The target is the molybdopterin synthase sulfur carrier subunit from Verrucomicrobiota.

Target sequence: MQITILYFAQLAELAGKTEEQRHVDSSSVEQLYHSLKEDYTFPHSFDAIQVAINHELTPEGRPLQDGDTLTFLPPMTGG

Starting antibody Fv, numbered sequentially along each chain: VH: QVQLKESGPGLVAPSQSLSITCTVSGFSLTSAHVNWVRQPPGKGLEWLGMINLKGNTSYNSALKSRLSISKDNSKSQVFLKMNSLHTDDTARYYCARTEIIAADYWGQGTTLTVSS VL: DIQMTQSPASLSASVGETVTITCRASGNIRNVVAWYQQKQGKSPQLLVYYMATLADGVPSRFSGSGSGTQYSLKINSLQPEDFGSYYCQHSYRTPYTFGGGTKLEIK

Structure prediction before any mutation:
Amino acid sequence: MQITILYFAQLAELAGKTEEQRHVDSSSVEQLYHSLKEDYTFPHSFDAIQVAINHELTPEGRPLQDGDTLTFLPPMTGG
Amino acid sequence: QVQLKESGPGLVAPSQSLSITCTVSGFSLTSAHVNWVRQPPGKGLEWLGMINLKGNTSYNSALKSRLSISKDNSKSQVFLKMNSLHTDDTARYYCARTEIIAADYWGQGTTLTVSS
Amino acid sequence: DIQMTQSPASLSASVGETVTITCRASGNIRNVVAWYQQKQGKSPQLLVYYMATLADGVPSRFSGSGSGTQYSLKINSLQPEDFGSYYCQHSYRTPYTFGGGTKLEIK
Repeated sequence: MQITILYFAQLAELAGKTEEQRHVDSSSVEQLYHSLKEDYTFPHSFDAIQVAINHELTPEGRPLQDGDTLTFLPPMTGG
Repeated sequence: QVQLKESGPGLVAPSQSLSITCTVSGFSLTSAHVNWVRQPPGKGLEWLGMINLKGNTSYNSALKSRLSISKDNSKSQVFLKMNSLHTDDTARYYCARTEIIAADYWGQGTTLTVSS
Repeated sequence: DIQMTQSPASLSASVGETVTITCRASGNIRNVVAWYQQKQGKSPQLLVYYMATLADGVPSRFSGSGSGTQYSLKINSLQPEDFGSYYCQHSYRTPYTFGGGTKLEIK
């Protein structure tokens, strides 16, 4: 399936881009995040980030569907 | 440059239906979602609903039986319909773009008066 | 549904003072809160999102803070142009409810 990924704040800096398209074989958001974390050296575990699907935060999660736009939001670090 | 502009009937009788059009420019309706928000005179902001980039909708729980949001991506237009109007629906109606989690661009709003 | 309880409903302060406006969510919103300023007769404008991120062009005298269910907007060194109404909103789960608003009047 084809997924659009949007990177926010620190994650955009680490990825060196704000947007990316990927073909994925698994519908697991967590598996996709682990792959991206490995590729770009993201410091956060999956349970520390927030996931938005099609511009809506999806706290309960769901399987990815073809054409989904996926956004990962890093945790806010206190100042 | 991102702009949103609401256009509506201004004055409508009770029990009739409202139709407001939000015309957008400077972004694609396939890349962001649009919220509808209203503000009765002298009162606060009330979220009405939204349509996401895929065309899925969500609505204010108290109003959802009377609300319908749709869009035409090719015309860059988002539509708000509200049925069974009553005088409490008198308000300024805004459309606003949300790219991720906050409404970063707002239209100027359009006033609806519901009066006999 | 998650409700936002905003306080105070109105506030008077002098130029140069520091003010704090608070919002309490009826459930955890994991910092997914935004703050808007609305000047009389104008559309709302985004000030802060994702708890503490300033929108483009917003002066650094504005700051957001909080966690869990408790969030605040702070305005340091209040300026005459800061008078108007302020609203919090969460966007954690639909419906994306607003707080009741705070009218800030400059003495």

Every structure here is computed, and every statement about binding is inferred from those structures rather than measured.

The first variant, light Ser91Phe, is predicted to leave binding essentially unchanged. The serine, in CDR-L3, only grazes target Leu57, and the phenylalanine does no more. An aromatic ring could in principle bury itself against a leucine, but this one finds no additional contact. The starting design remains the incumbent, the best design so far and the basis for the next variant.

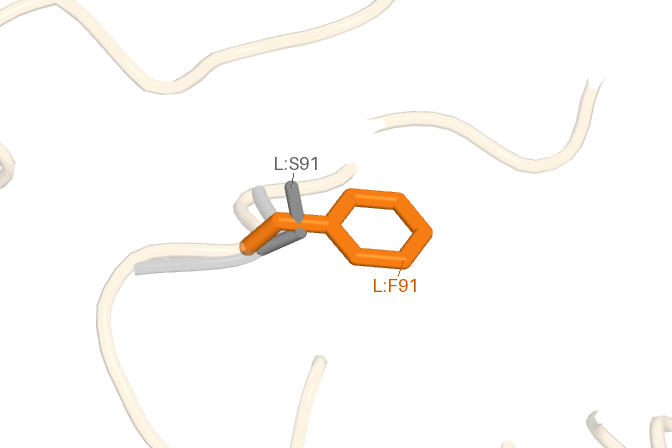
Light Ser91Phe, with no target residue near enough to draw; in all close-ups the old side chain is gray, the new one orange and target residues blue. Here and below, any dashes link polar atoms that lie close in one sampled model; some don't hold up in repeat predictions, and the text doesn't count them.

Heavy Lys54Arg + heavy Ser58Gly + light Asn31Arg is predicted to diminish binding sharply. In the incumbent, heavy Lys54 of CDR-H2 rests against target Asn54 and hydrogen-bonds to the backbone of target Gly67, while heavy Ser58 and light Asn31 lie at the fringes of target Glu56 and Met76. The variant cannot be placed reliably on the target, so its new contacts are unknown. Two bulky arginines and a flexible glycine arrive together, and any of them could be responsible.

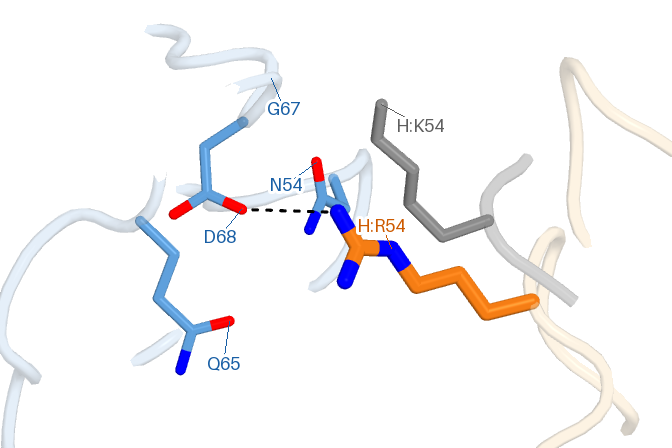
Heavy Lys54Arg, shown with target Asn54, Gln65, Gly67 and Asp68.

Heavy Ser31His + heavy Ser58Asn + light Met51Val is computed to be unfavorable. The histidine keeps the backbone hydrogen bond to target His55, and the asparagine is as peripheral to target Glu56 as the serine was. Two contacts disappear: the shorter valine in CDR-L2 no longer holds target Met76, and heavy Lys54, though unchanged, loses its bond to target Gly67. Either loss might contribute, but the variant does not separate them.

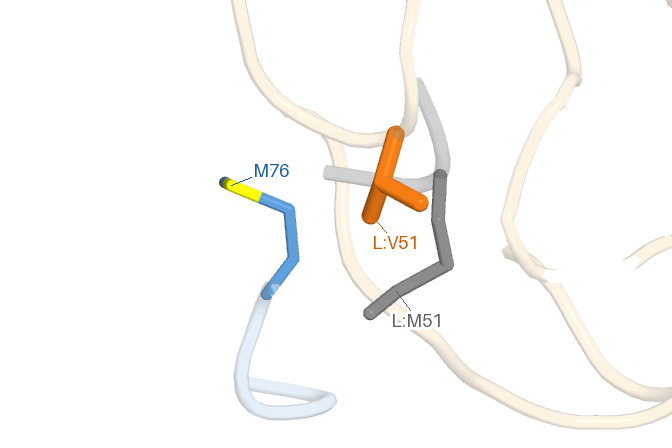
Light Met51Val, shown with target Met76.

With light Ala52Ile + light Tyr92Trp, the antibody is predicted to bind far more weakly. The alanine sits at the edge of target Met76, and the tyrosine, in CDR-L3, lies against target Pro59, a common pairing of an aromatic face with a proline ring. Both swaps add bulk, so crowding is a plausible cause, although the modelled complex is too uncertain to show it.

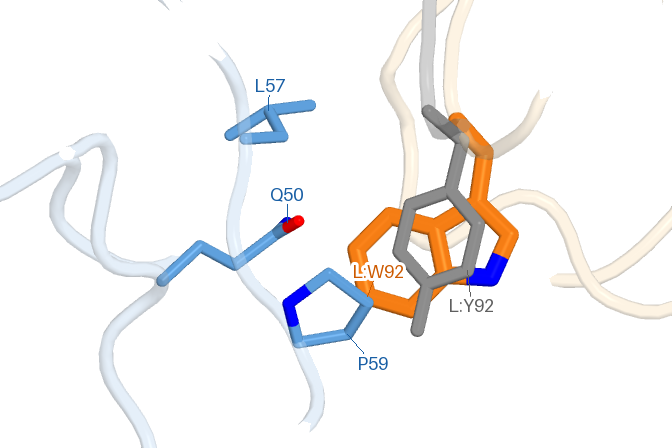
Light Tyr92Trp, shown with target Gln50, Leu57 and Pro59.

Heavy Lys54His + light Tyr50Phe is expected to reduce affinity greatly, and it yields no dependable binding geometry. Light Tyr50 of CDR-L2 does two jobs in the incumbent: it nestles against target Leu73 and Met76, and it hydrogen-bonds to target Gln50 and the backbone of Pro74. Phenylalanine keeps the ring but lacks the hydroxyl needed for side-chain hydrogen bonds. The histidine, meanwhile, may be too short to reach target Gly67 as the lysine does.

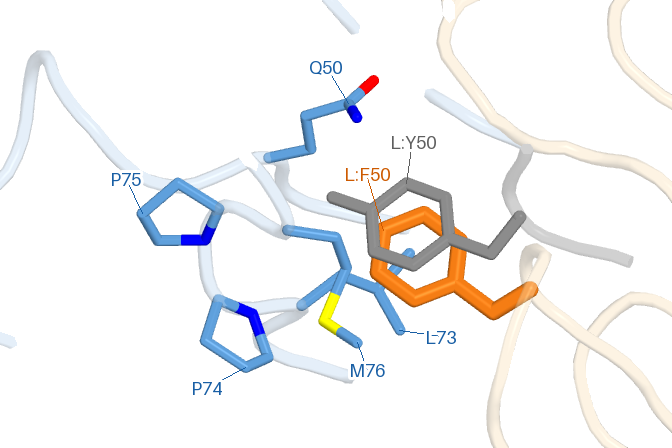
Light Tyr50Phe, shown with target Gln50, Leu73, Pro74, Pro75 and Met76.

The pairing heavy Leu53Tyr + light Tyr50Phe is predicted to be very harmful. Heavy Leu53, in CDR-H2, normally leans on target Asn54 and His55, where a tyrosine would need more room. Again no trustworthy complex emerges. The same phenylalanine now appears in two steep declines with different partners, which casts suspicion on the missing hydroxyl without isolating it.

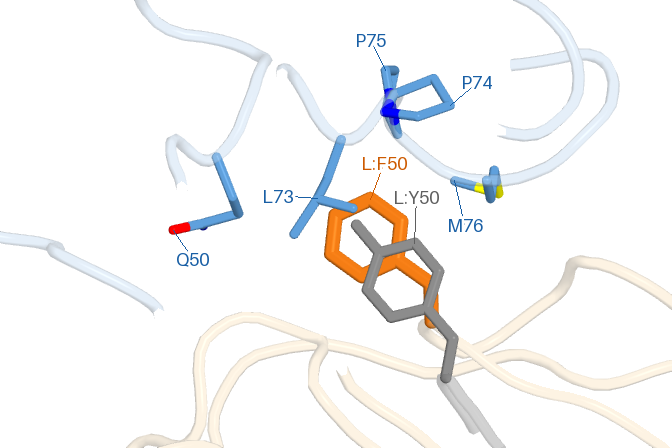
Light Tyr50Phe, shown with target Gln50, Leu73, Pro74, Pro75 and Met76.

For light Arg30Lys + light Tyr50Lys, a large drop in affinity is expected. Both original residues engage target Gln50, with light Arg30 of CDR-L1 lying against it and forming a backbone hydrogen bond. Lysine preserves the charge at light position 30, but at position 50 it replaces a ring with a flexible, charged chain beside nonpolar target Leu73 and Met76. That seems the greater mismatch, though the variant's own placement is unresolved.

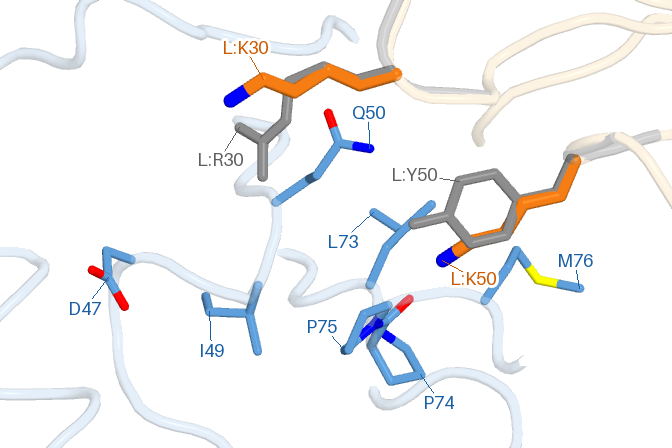
Light Tyr50Lys and Arg30Lys, laid onto the earlier design's pose, with target Asp47, Ile49, Gln50, Leu73, Pro74, Pro75 and Met76.

Heavy Leu53His + light Arg93Thr is computed to be strongly unfavorable. In the incumbent, light Arg93 of CDR-L3 runs alongside target Pro59 and forms a salt bridge with Glu60, and threonine has neither the length nor the charge to do so. The other swap puts a rigid ring where the leucine meets target Asn54 and His55. Without a reliable model of the complex, the blame cannot be divided.

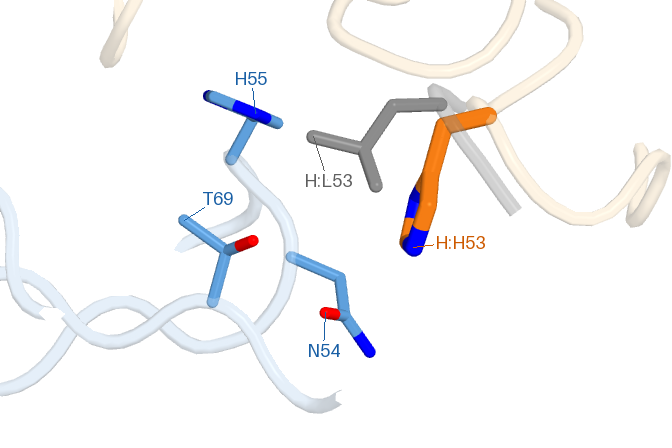
Heavy Leu53His, shown with target Asn54, His55 and Thr69.

The single swap heavy Ser31Thr is predicted to be harmless, though no help. The backbone hydrogen bond from this CDR-H1 position to target His55 gives way to a glancing contact. That bond therefore seems to contribute little, and the starting design is still the incumbent.

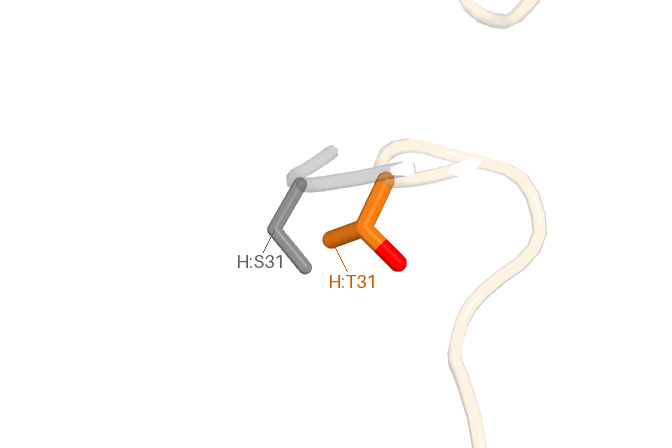
Heavy Ser31Thr, with no target residue near enough to draw.

Heavy Leu53Ser + heavy Glu99Tyr + light Thr53Val is predicted to boost binding, and it becomes the incumbent. Heavy Glu99 of CDR-H3 offered a backbone hydrogen bond to target His55. The tyrosine instead lies against both His55 and target Leu6, while neighboring heavy Ile100 picks up a backbone bond to His55. In CDR-L2, the threonine only skirted target Met76, whereas the similarly shaped but nonpolar valine meets target Phe8. Light Tyr50 also settles against target Pro74.

CDR-H2 meanwhile loosens its hold: the serine merely brushes target Asn54, and heavy Lys54 lets go of both Asn54 and Gly67. The new nonpolar contacts probably outweigh these losses, though no one swap can be credited. Evidently neither the leucine nor the lysine's contacts are indispensable.

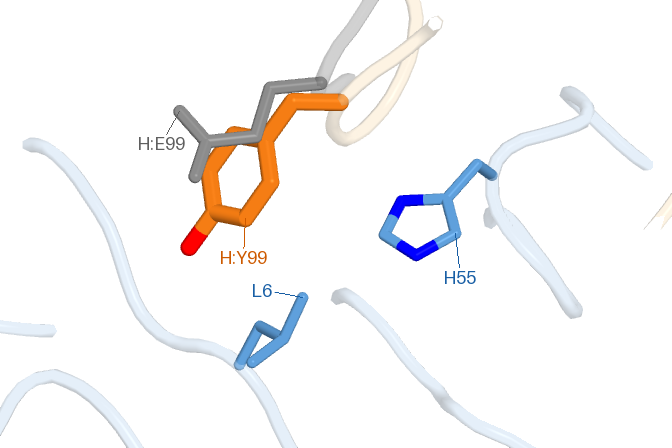
Heavy Glu99Tyr, shown with target Leu6 and His55.

Against this new incumbent, heavy Thr98Ser is predicted to bind more weakly. Both residues make only marginal contact with target His55, so the contacts do not explain the result. Threonine's branched side chain may help to shape the base of CDR-H3.

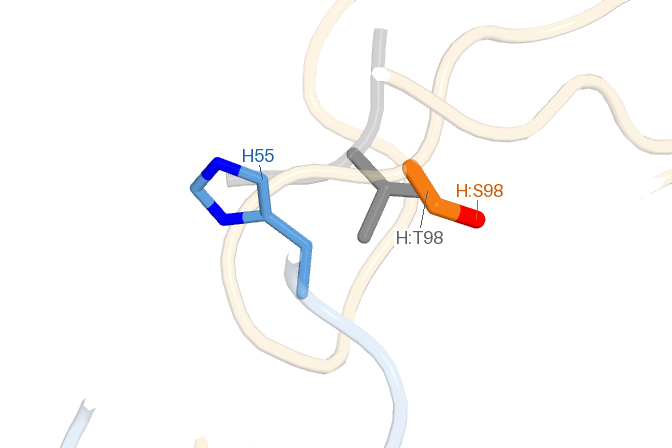
Heavy Thr98Ser, shown with target His55.

Light Arg30His + light Tyr50Met + light Met51Ile is expected to reduce affinity severely, and the variant has no credible docked arrangement. In the incumbent, light Tyr50 touches target Phe8, Leu73, Pro74 and Met76 while keeping both hydrogen bonds. Methionine is suitably nonpolar but offers neither a flat ring nor a hydroxyl. The accompanying swaps also alter residues that contact target Gln50 and Met76, so this whole side of the interface is disturbed at once.

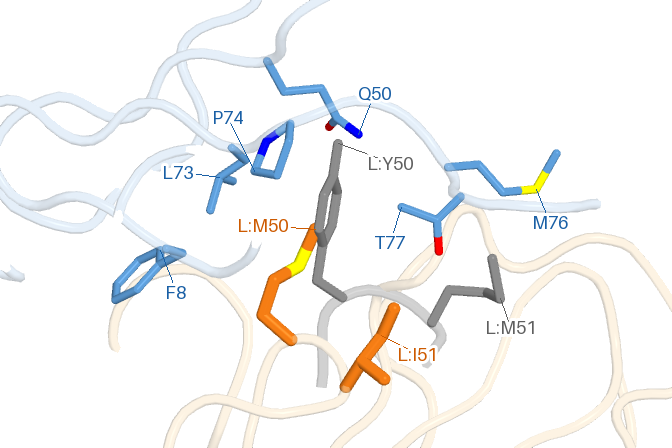
Light Tyr50Met and Met51Ile, shown with target Phe8, Gln50, Leu73, Pro74, Met76 and Thr77.

On its own, heavy His33Asn is expected to enhance affinity. The histidine, in CDR-H1, presses against target His55 and Glu56, whereas the smaller asparagine hydrogen-bonds to the backbone of target Asn54. A compact amide appears to suit the exposed backbone of this loop better than a ring does. Because the swap is made alone, the predicted gain belongs to it, and it is carried forward.

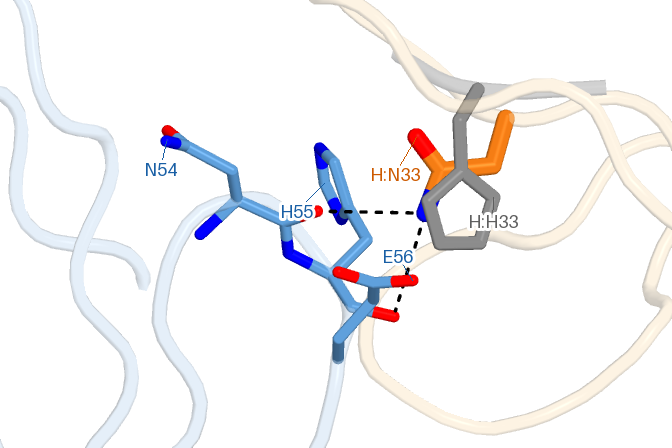
Heavy His33Asn, shown with target Asn54, His55 and Glu56.

Heavy Asn52Asp + heavy Ile101Val is computed to be roughly neutral. In CDR-H3, the valine makes a firm contact with target Leu73, where the isoleucine lightly touched target Ala52, His55, Leu57 and Leu73. In CDR-H2, however, the aspartate brings a negative charge close to target Glu56, which the asparagine only skimmed. Heavy Met50 also loses its contact with Glu56, and light Arg30 no longer lies snugly against target Gln50. Gains and losses may cancel, and neither swap is kept.

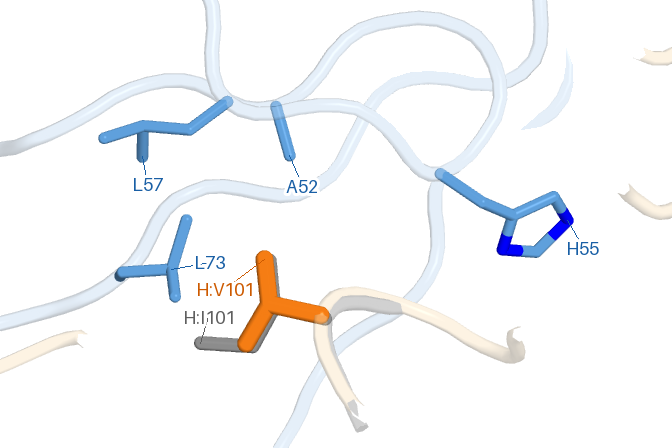
Heavy Ile101Val, shown with target Ala52, His55, Leu57 and Leu73.

The variant heavy Ala32Leu + light Ser91Thr is predicted to be helpful and takes over as the incumbent. The alanine in CDR-H1 scarcely reaches target His55, but the longer leucine lies against it, probably covering more of its ring. Light Thr91 stays as loosely associated with target Leu57 as the serine was. The contacts point toward the leucine, although the two swaps are not tested separately.

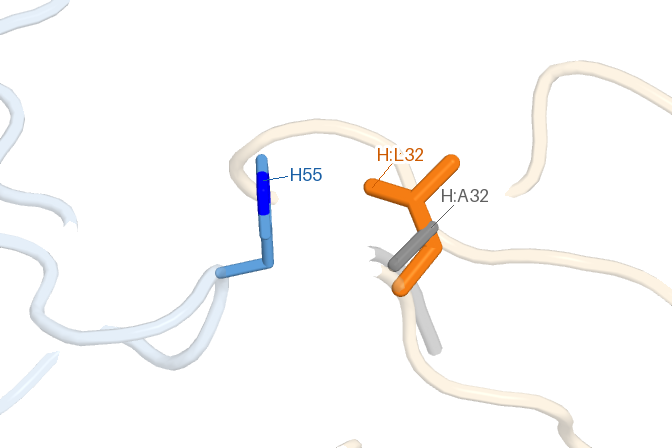
Heavy Ala32Leu, shown with target His55.

Heavy Ser31Asn makes no appreciable difference to predicted binding. Serine and asparagine both remain at the margin of target His55. Like the earlier threonine, this suggests that the position accepts small polar residues without profiting from them, and the serine stays.

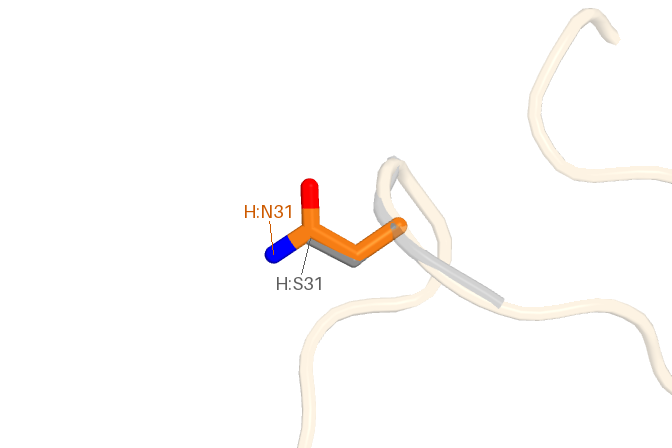
Heavy Ser31Asn, with no target residue near enough to draw.

Heavy Ala103Met + light Met51Ala + light Thr91Ser is predicted to bind about as tightly as the incumbent, which is retained. Heavy position 103 makes no lasting contact with either side chain, and light position 91 still only grazes target Leu57. Light Ala51 gives up the contact with target Met76 at no evident net cost, so that loss alone is a doubtful explanation for the earlier decline with valine. The tolerated return to light Ser91 also supports heavy Leu32 as the source of the preceding gain.

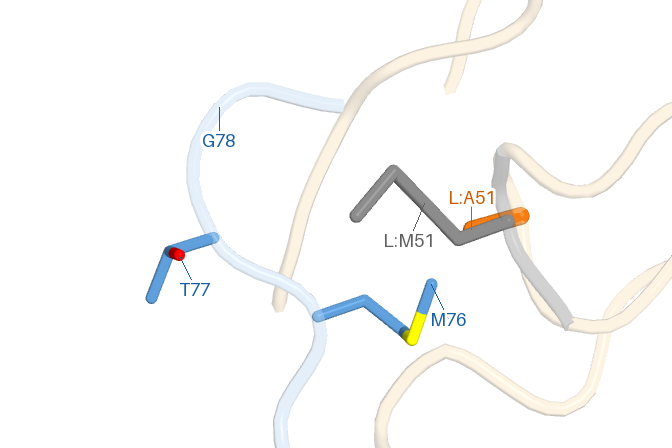
Light Met51Ala, shown with target Met76, Thr77 and Gly78.

The best design overall carries heavy Ala32Leu + heavy His33Asn + heavy Leu53Ser + heavy Glu99Tyr + light Thr53Val + light Ser91Thr. It is predicted to bind far more tightly than the starting antibody, and its interface is modelled with confidence.

Final sequence: VH: QVQLKESGPGLVAPSQSLSITCTVSGFSLTSLNVNWVRQPPGKGLEWLGMINSKGNTSYNSALKSRLSISKDNSKSQVFLKMNSLHTDDTARYYCARTYIIAADYWGQGTTLTVSS VL: DIQMTQSPASLSASVGETVTITCRASGNIRNVVAWYQQKQGKSPQLLVYYMAVLADGVPSRFSGSGSGTQYSLKINSLQPEDFGSYYCQHTYRTPYTFGGGTKLEIK

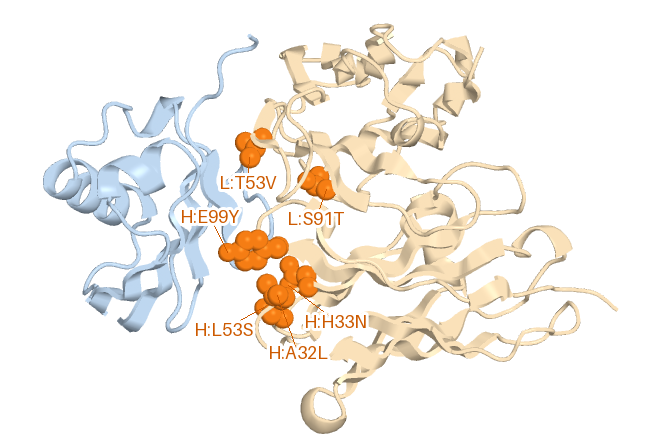
The whole final complex, with the target pale blue, the antibody pale orange and side chains that differ from the start as orange spheres.

The predictions favor a binder that surrounds target His55 with nonpolar surface while hydrogen-bonding to the backbone of its loop. Heavy Leu32 and Tyr99 supply the surface, with the tyrosine also reaching target Leu6, and heavy Asn33 and Ile100 supply the bonds. Next door, target Glu56 is met by heavy Met50 and a hydrogen bond from neutral heavy Asn52. Threonine is preferred to serine at heavy position 98.

The target's nonpolar patch of Phe8, Leu73 and Met76 favors aromatic and aliphatic partners: light Tyr49, Tyr50 and Val53, and heavy Ile101. Light Tyr50 is the most extensively connected, adding hydrogen bonds to target Gln50 and nearby backbone. Light Arg30 also engages Gln50, light Val32 and Tyr92 cover target Leu57, the same Tyr92 meets Pro59, and light Arg93 provides a positive charge for Glu60.

The predictions argue against replacing light Tyr50, enlarging light Tyr92, removing the charge of light Arg93 or putting a ring at heavy position 53, although each warning rests on combined swaps. An acid beside target Glu56 brings no evident benefit, and heavy position 31 and light position 91 appear to offer little room for gain.